# Shaping a minibinder for a UPF0102 protein

A tyrosine sits on a helix of our target, near a strand studded with arginines, so the site offers both aromatic surface and positive charge. The target is UPF0102 protein EV210_101405 from Anaerospora hongkongensis.

Target sequence: MNHLKLGEQGEDLAVAFLQQQGYQLLARRFRCRIGEIDIIVKKSGMIVFVEVKTRRSVLFGTPAQAVNRKKQDKIINTALNYLNYTNNTRLPIRFDILEVMIAGEGKPVCNHIINAFGR

Starting binder, 81 residues: QEPLKNLKRAVSFLKENFPDPDSSIEAELQLDKKARDRQLNAVEAFNAEDSEYRASLVPVDDDDDDDKPHYYRLIIERVKV

This is the structural model for those sequences.
Amino acid sequence: MNHLKLGEQGEDLAVAFLQQQGYQLLARRFRCRIGEIDIIVKKSGMIVFVEVKTRRSVLFGTPAQAVNRKKQDKIINTALNYLNYTNNTRLPIRFDILEVMIAGEGKPVCNHIINAFGR
Amino acid sequence: QEPLKNLKRAVSFLKENFPDPDSSIEAELQLDKKARDRQLNAVEAFNAEDSEYRASLVPVDDDDDDDKPHYYRLIIERVKV
């Protein structure tokens, strides 16, 4: 049953992890015609766009998979639109990947890859 | 006042960049009672003034406990003619 909602569990865990690390949640699941962004947070005057990768691992698995170039470009362009919409184009920004591994009965593990791509 | 400015800016962005009738902006916001009420007031003010676009704020969860923040989906979309 929990397996059918793995992606939702991963995003909830990612938000909780980021908030615990001192990030302020600005939005999640931002969508426009160009694309979507999973999580948008702010810390120390910087806006951080986070792509969440959720997976189940019985054994330690492959490290964080890279977001392919097409996906990176889509995320970057979508983020620029968010910044214009919220009048935040002057703030520093960063693009991160947050891997959430949900393994059986064990505690979930988050792997936060800071500055994973972008300009 | 910032929520209303953001709604107006979002519509200007949609008009300039995505003139298609199906164009929209959506995001989930975590809002406490005060922030939700401000956002709702902005949605009402925006909808009273604009006839081409409509904003809505839709609860995501069923819990209405005013003592904690909840998720709401903000939707800004073109009114179909």
């Amino acid at each position: 049953m929990n397996h059918l909602k793995l992606g939702e569990q991963g995003e909830d865990l990612a938000v909780a992890f980021l908030q615990q690390q001192g990030y302020q949640l600005l939005a999640r699941r931002f969508r426009c015609r160009i694309g979507e962004i999973d999580i948008i947070v702010k810390k120390s005057g910087m806006i951080v766009f986070v792509e969440v990768k959720t997976r189940r691992s019985v054994l330690f698995g492959t490290p964080a998979q890279a977001v392919n170039r097409k996906k990176q470009d889509k995320i970057i362009n979508t983020a620029l639109n968010y910044l214009n919409y919220t009048n935040n184009t002057r703030l520093p920004i960063r693009f991160d990947i947050l891997e959430v591994m949900i393994a059986g009965e064990g505690k979930p593990v988050c792997n936060h890859i800071i500055n994973a791509f972008g300009r | 006042q910032e929520p209303l400015k953001n709604l107006k800016r979002a519509v200007s962005f949609l008009k300039e960049n995505f003139p298609d009738p199906d164009s929209s902006i959506e995001a989930e916001l975590q809002l406490d009672k005060k922030a939700r009420d401000r956002q709702l007031n902005a949605v009402e003010a925006f909808n009273a003034e604009d006839s081409e676009y409509r904003a809505s704020l839709v609860p995501v969860d069923d819990d209405d406990d005013d003592d904690k923040p909840h998720y709401y989906r903000l939707i800004i979309e073109r009114v179909k003619v």

All structures here are computed, and every verdict on binding is a prediction from the modelled interface, with nothing measured.

At the start, the binder's first strand pairs with the target's backbone at Arg28 and Arg31, while its first helix rests against target Tyr85. Each round makes its swaps in the working design, the best binder so far.

## Round 1

We swap alanine 10 to phenylalanine and glutamate 28 to alanine, and the calculation strongly disfavors the pair. No reliable pose emerges. Ala10 had rested on target Tyr85, and Glu28 had formed salt bridges with target Arg28 and Arg29. Crowding, lost charge or both could be responsible.

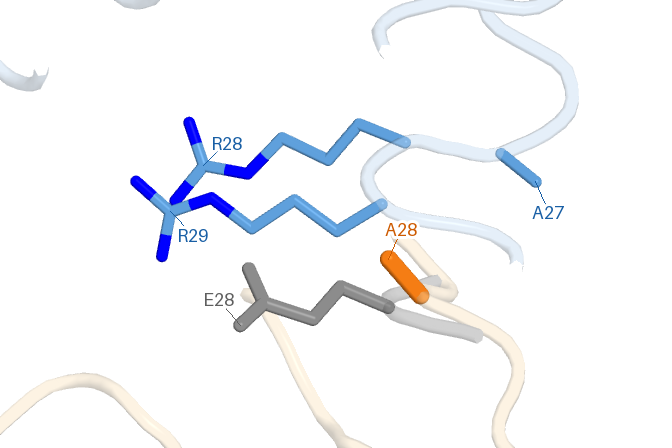
Glutamate 28 to alanine, overlaid on the earlier pose, with the old side chain gray, the new one orange and target Ala27, Arg28 and Arg29 blue. Dashes in these pictures mark polar contacts in a single prediction; the text goes by what most predictions agree on, which may be fewer bonds.

## Round 2

Proline 21 to glutamate is predicted to bind better. The loop proline had no lasting contact, whereas glutamate packs on target Arg33 and takes over the salt bridge from binder Asp20. Perhaps the acid is better placed here. This becomes the working design.

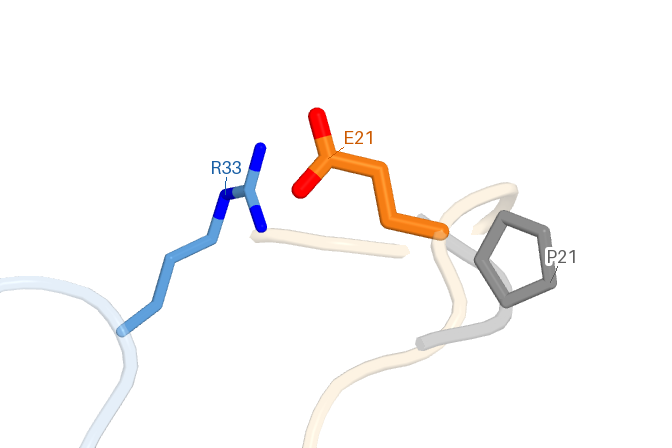
Proline 21 to glutamate, beside target Arg33.

## Round 3

With tyrosine 71 to phenylalanine, the modelled interaction is essentially unchanged. Either ring packs on target Leu25 and Arg28, so the hydroxyl seems dispensable. Elsewhere, binder Glu28 gains packing on target Arg29, and binder Arg9 loses a hydrogen bond to target Tyr85's backbone. Tyrosine stays.

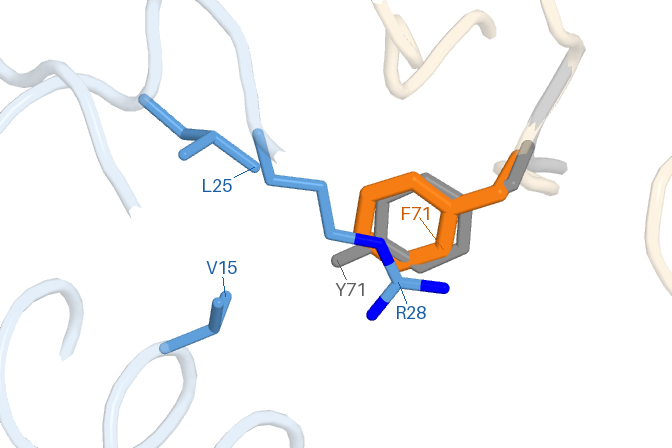
Tyrosine 71 to phenylalanine, with target Val15, Leu25 and Arg28.

## Round 4

Glutamate 21 to arginine, together with arginine 73 to glutamine, scores far below the working design. The binder cannot be placed with confidence. Reversing the charge at 21 plausibly turns attraction to target Arg33 into repulsion. But Arg73 had hydrogen-bonded to target Arg29's backbone, so its replacement may matter too.

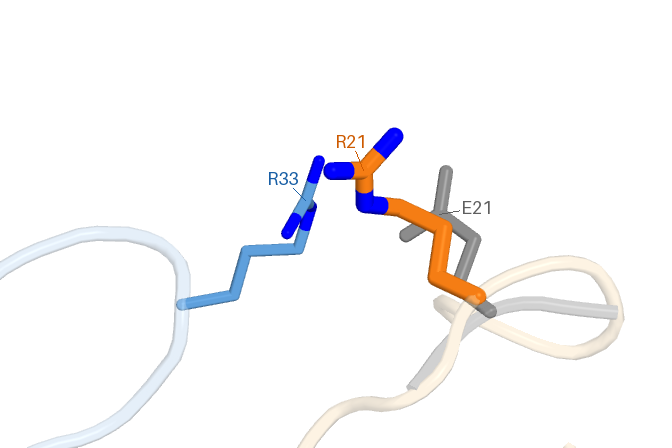
Glutamate 21 to arginine, superimposed on the earlier pose near target Arg33.

## Round 5

Swapping glutamate 28 to arginine and leucine 29 to phenylalanine makes the modelled interaction much weaker. Again the pose is uncertain. A positive side chain replaces the partner of target Arg28 and Arg29, and a ring replaces the leucine that lay against target Ala27. Either could upset the strand.

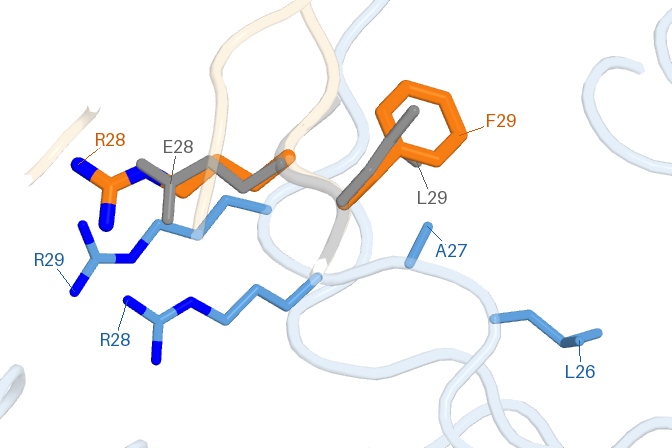
Glutamate 28 to arginine and leucine 29 to phenylalanine, overlaid on the earlier pose with target Leu26, Ala27, Arg28 and Arg29.

## Round 6

Glutamate 26 to serine plus glutamate 28 to arginine is predicted to bind far worse. There is no dependable pose to inspect. These glutamates had paired with the target's backbone and formed salt bridges with its Arg31, Arg28 and Arg29, so I suspect the lost charge match.

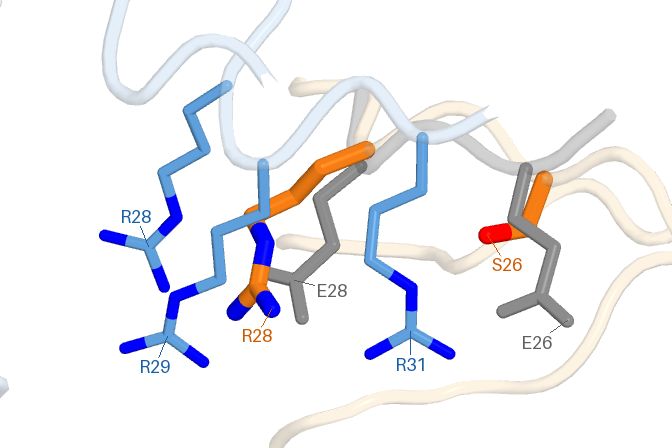
Glutamate 26 to serine and glutamate 28 to arginine, set on the earlier pose beside target Arg28, Arg29 and Arg31.

## Round 7

The calculation disfavors asparagine 6 to aspartate combined with tyrosine 71 to isoleucine. Position 6 only grazes target Tyr85 and Thr86, before and after. Isoleucine loses the ring's packing on target Leu25 and hardly reaches Arg28, making it the likelier cause.

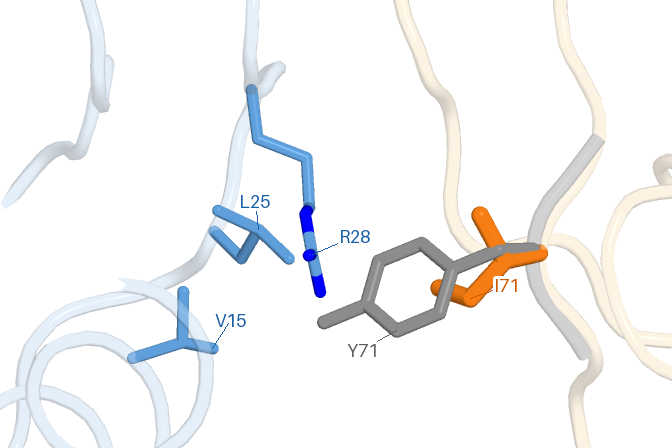
Tyrosine 71 to isoleucine, near target Val15, Leu25 and Arg28.

## Round 8

Alanine 27 to glutamate with arginine 73 to glutamate scores below the working design. Yet contacts grow. Where alanine touched only target Phe30, Glu27 also reaches target Ala27 and hydrogen-bonds to Tyr85. Glu73 trades a backbone hydrogen bond and a like-charge neighbor for a salt bridge with target Arg31. Burying an acid at 27 may cost more than these gains repay.

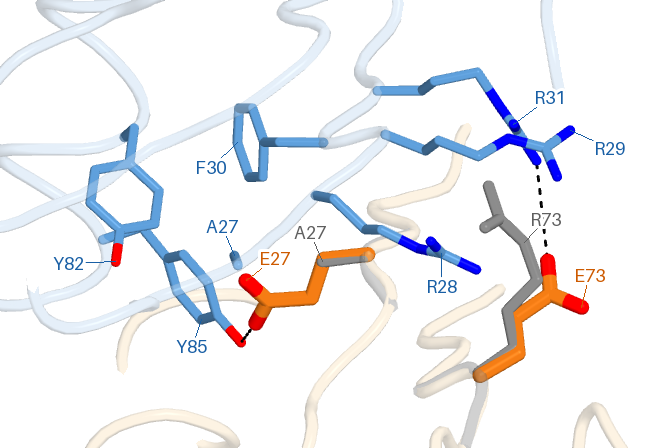
Alanine 27 to glutamate and arginine 73 to glutamate, among target Ala27, Arg29, Phe30, Arg31 and Tyr85.

## Round 9

We swap alanine 27 to methionine and tyrosine 71 to phenylalanine, and the modelled interaction gets stronger. Methionine extends beyond target Phe30 to Ala27 and Tyr85, a nonpolar chain on largely nonpolar surfaces. Phe71 keeps the same partners and was neutral alone, so methionine probably supplies the gain. Both carry forward.

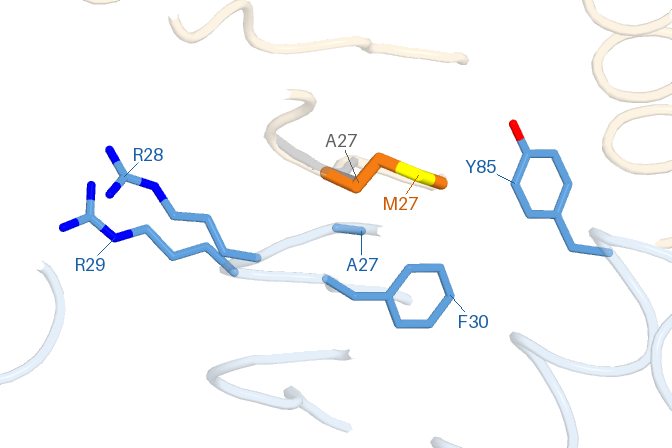
Alanine 27 to methionine, with target Ala27, Phe30 and Tyr85.

## Round 10

Methionine 27 to glutamate, on its own, is heavily disfavored by the calculation. Glutamate touches the same target residues and adds a hydrogen bond to Tyr85, while binder Leu29 loses its packing on target Ala27. One likely penalty is stripping water from a charge in oily surroundings.

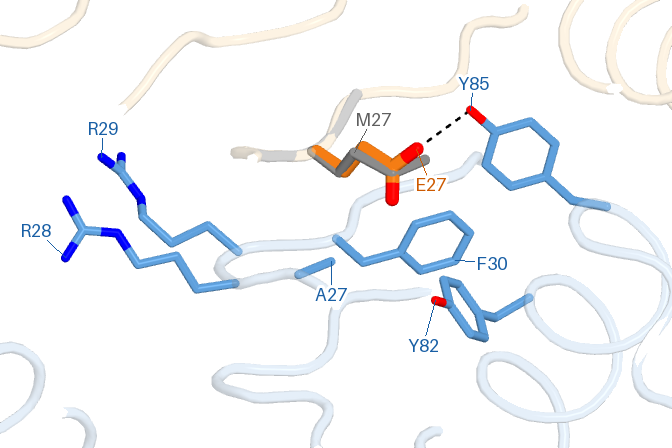
Methionine 27 to glutamate, near target Ala27, Phe30, Tyr82 and Tyr85.

## Round 11

Phenylalanine 18 to isoleucine and isoleucine 25 to valine are together predicted to bind worse. The new residues still meet target Arg33 and Phe30 respectively, but both are smaller and may cover less surface. Binder Asn6 also slips off target Tyr85, though binder Glu28 gains packing on target Arg29.

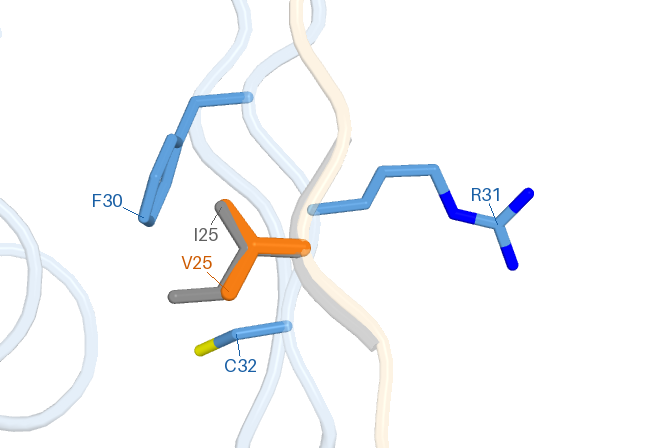
Isoleucine 25 to valine, beside target Phe30, Arg31 and Cys32.

## Round 12

Pairing isoleucine 25 to valine with phenylalanine 71 to glutamate scores far below the working design. Valine still meets target Phe30. Glu71 gives up target Leu25 and merely brushes Arg28, which also loses its salt bridge to binder Glu28. Opposite charge apparently cannot replace the ring, although valine may share the blame.

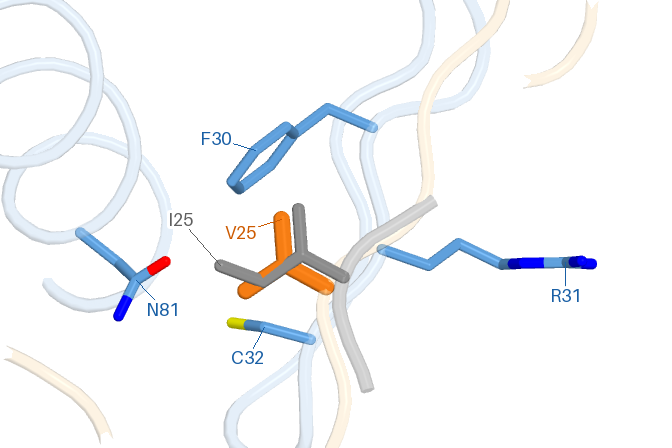
Isoleucine 25 to valine, with target Phe30, Arg31, Cys32 and Asn81.

## Round 13

After methionine 27 to glutamine, the modelled interaction gets much weaker. Like glutamate, glutamine packs on target Ala27, Phe30 and Tyr85 and hydrogen-bonds to that tyrosine. Since it is neutral, the trouble here seems to be polarity itself.

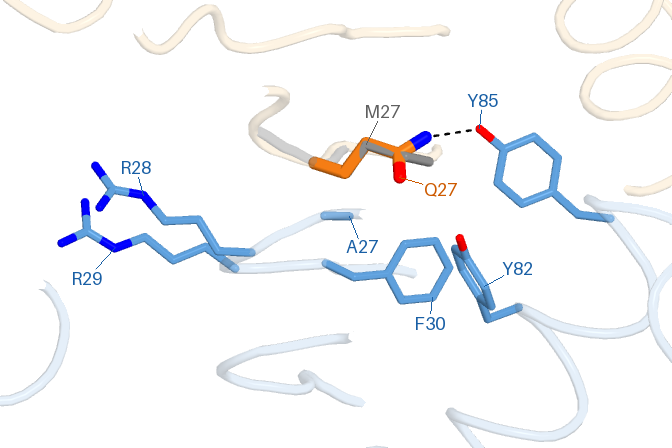
Methionine 27 to glutamine, among target Ala27, Phe30, Tyr82 and Tyr85.

## Round 14

Leucine 14 to methionine with phenylalanine 18 to tryptophan is favored by the calculation. Neither residue at 14 holds a steady target contact. Tryptophan spans target Arg33 and Ile34, where phenylalanine was reaching only Arg33, though binder Arg9 loses packing on target Tyr85. The broader ring may help, but neither swap is tested alone. Both join the working design.

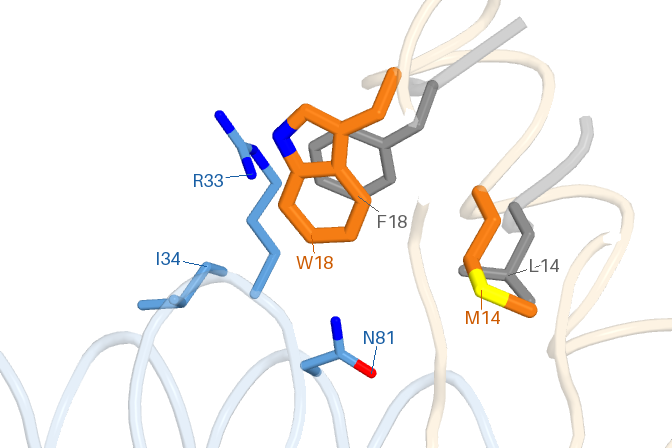
Leucine 14 to methionine and phenylalanine 18 to tryptophan, with target Arg33, Ile34 and Asn81.

## Round 15

Glutamate 26 to aspartate alongside glutamate 28 to lysine is predicted to bind worse. Backbone pairing survives, and binder Ser23 gains contact with target Arg33, but the salt bridges to target Arg28, Arg29 and Arg31 vanish. Aspartate is presumably too short, and lysine shares the arginines' charge.

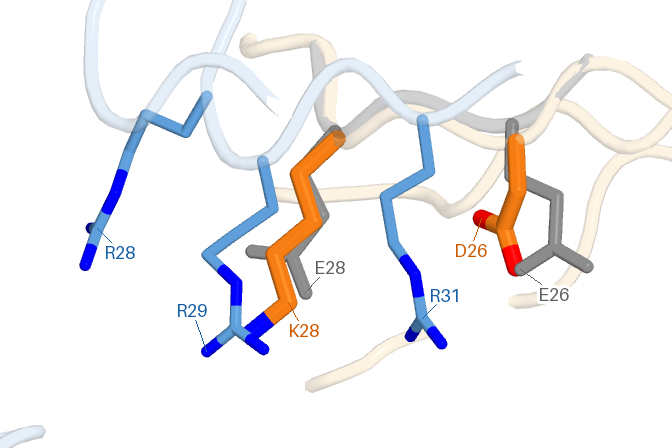
Glutamate 26 to aspartate and glutamate 28 to lysine, facing target Arg28, Arg29 and Arg31.

## Round 16

A design with serine 24 to aspartate and isoleucine 76 to glutamine scores below the working design. Position 24 still only skims target Arg31, Cys32 and Arg33, and position 76 loses a faint touch on target Tyr85. Such marginal contacts leave the result unexplained.

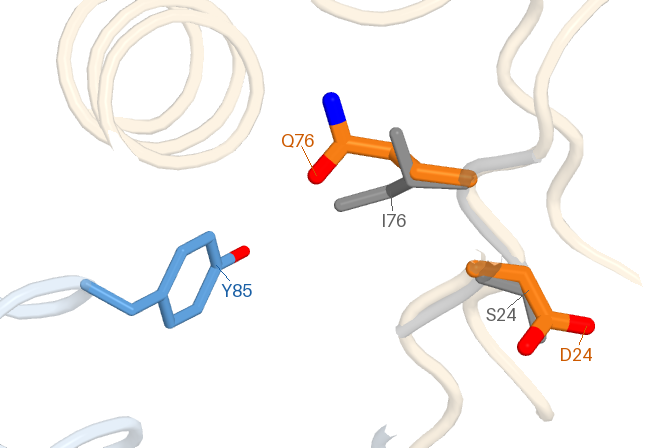
Serine 24 to aspartate and isoleucine 76 to glutamine, with target Tyr85.

## Round 17

Arginine 9 to phenylalanine, with phenylalanine 71 to tyrosine, weakens the modelled interaction. Position 71 keeps its partners. Phe9 packs on target Asn84, Tyr85 and Asn87 but cannot make arginine's hydrogen bond to the Tyr85 backbone. Binder Phe13, Met14 and Ile25 move onto that tyrosine while Asn6 and Met27 leave it, and Phe13 leaves target Asn81. This reshuffling may be the cost.

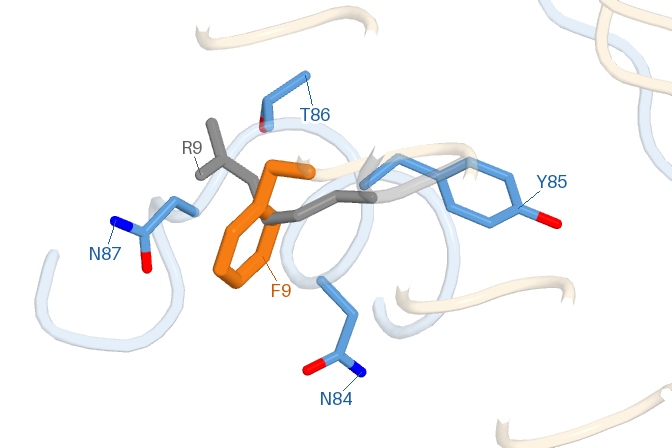
Arginine 9 to phenylalanine, beside target Asn84, Tyr85, Thr86 and Asn87.

## What this target wants

The best design comes from round 14 and carries Met14, Trp18, Glu21, Met27 and Phe71. It has a confidently modelled interface and is predicted to bind far better than the start.

Final sequence: QEPLKNLKRAVSFMKENWPDEDSSIEMELQLDKKARDRQLNAVEAFNAEDSEYRASLVPVDDDDDDDKPHFYRLIIERVKV

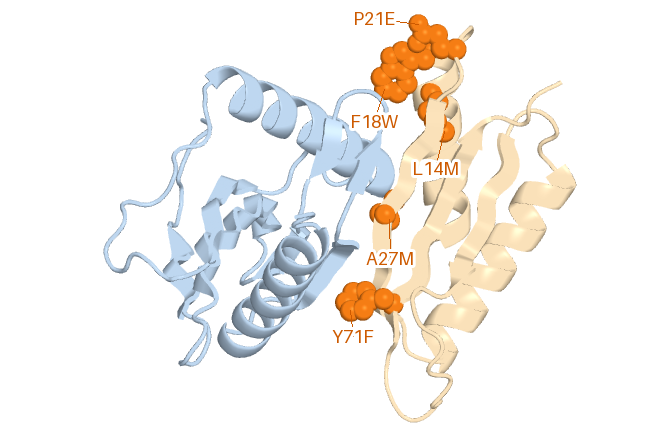
The final complex, with the target pale blue, the binder pale orange and side chains that differ from the start as orange spheres.

The predictions favor a binder strand paired with the target's, with glutamates at 26 and 28 reaching target Arg31, Arg28 and Arg29, and a loop glutamate at 21 for Arg33. Between the strand's acids, position 27 does best with nonpolar methionine against target Ala27, Phe30 and Tyr85.

They also favor aromatic rings, at binder 71 over target Leu25 and Arg28, and at binder 18 over Arg33 and Ile34. The best design retains Ile25 on target Phe30, and Arg9 and Ala10 at target Tyr85, though their individual contributions are untested.

The calculations argue most directly against glutamate or glutamine at 27, even with an extra hydrogen bond. From paired swaps, they also caution against positive charge at 21 or 28, shorter side chains at 25 or 26, and giving up the ring at 18 or 71.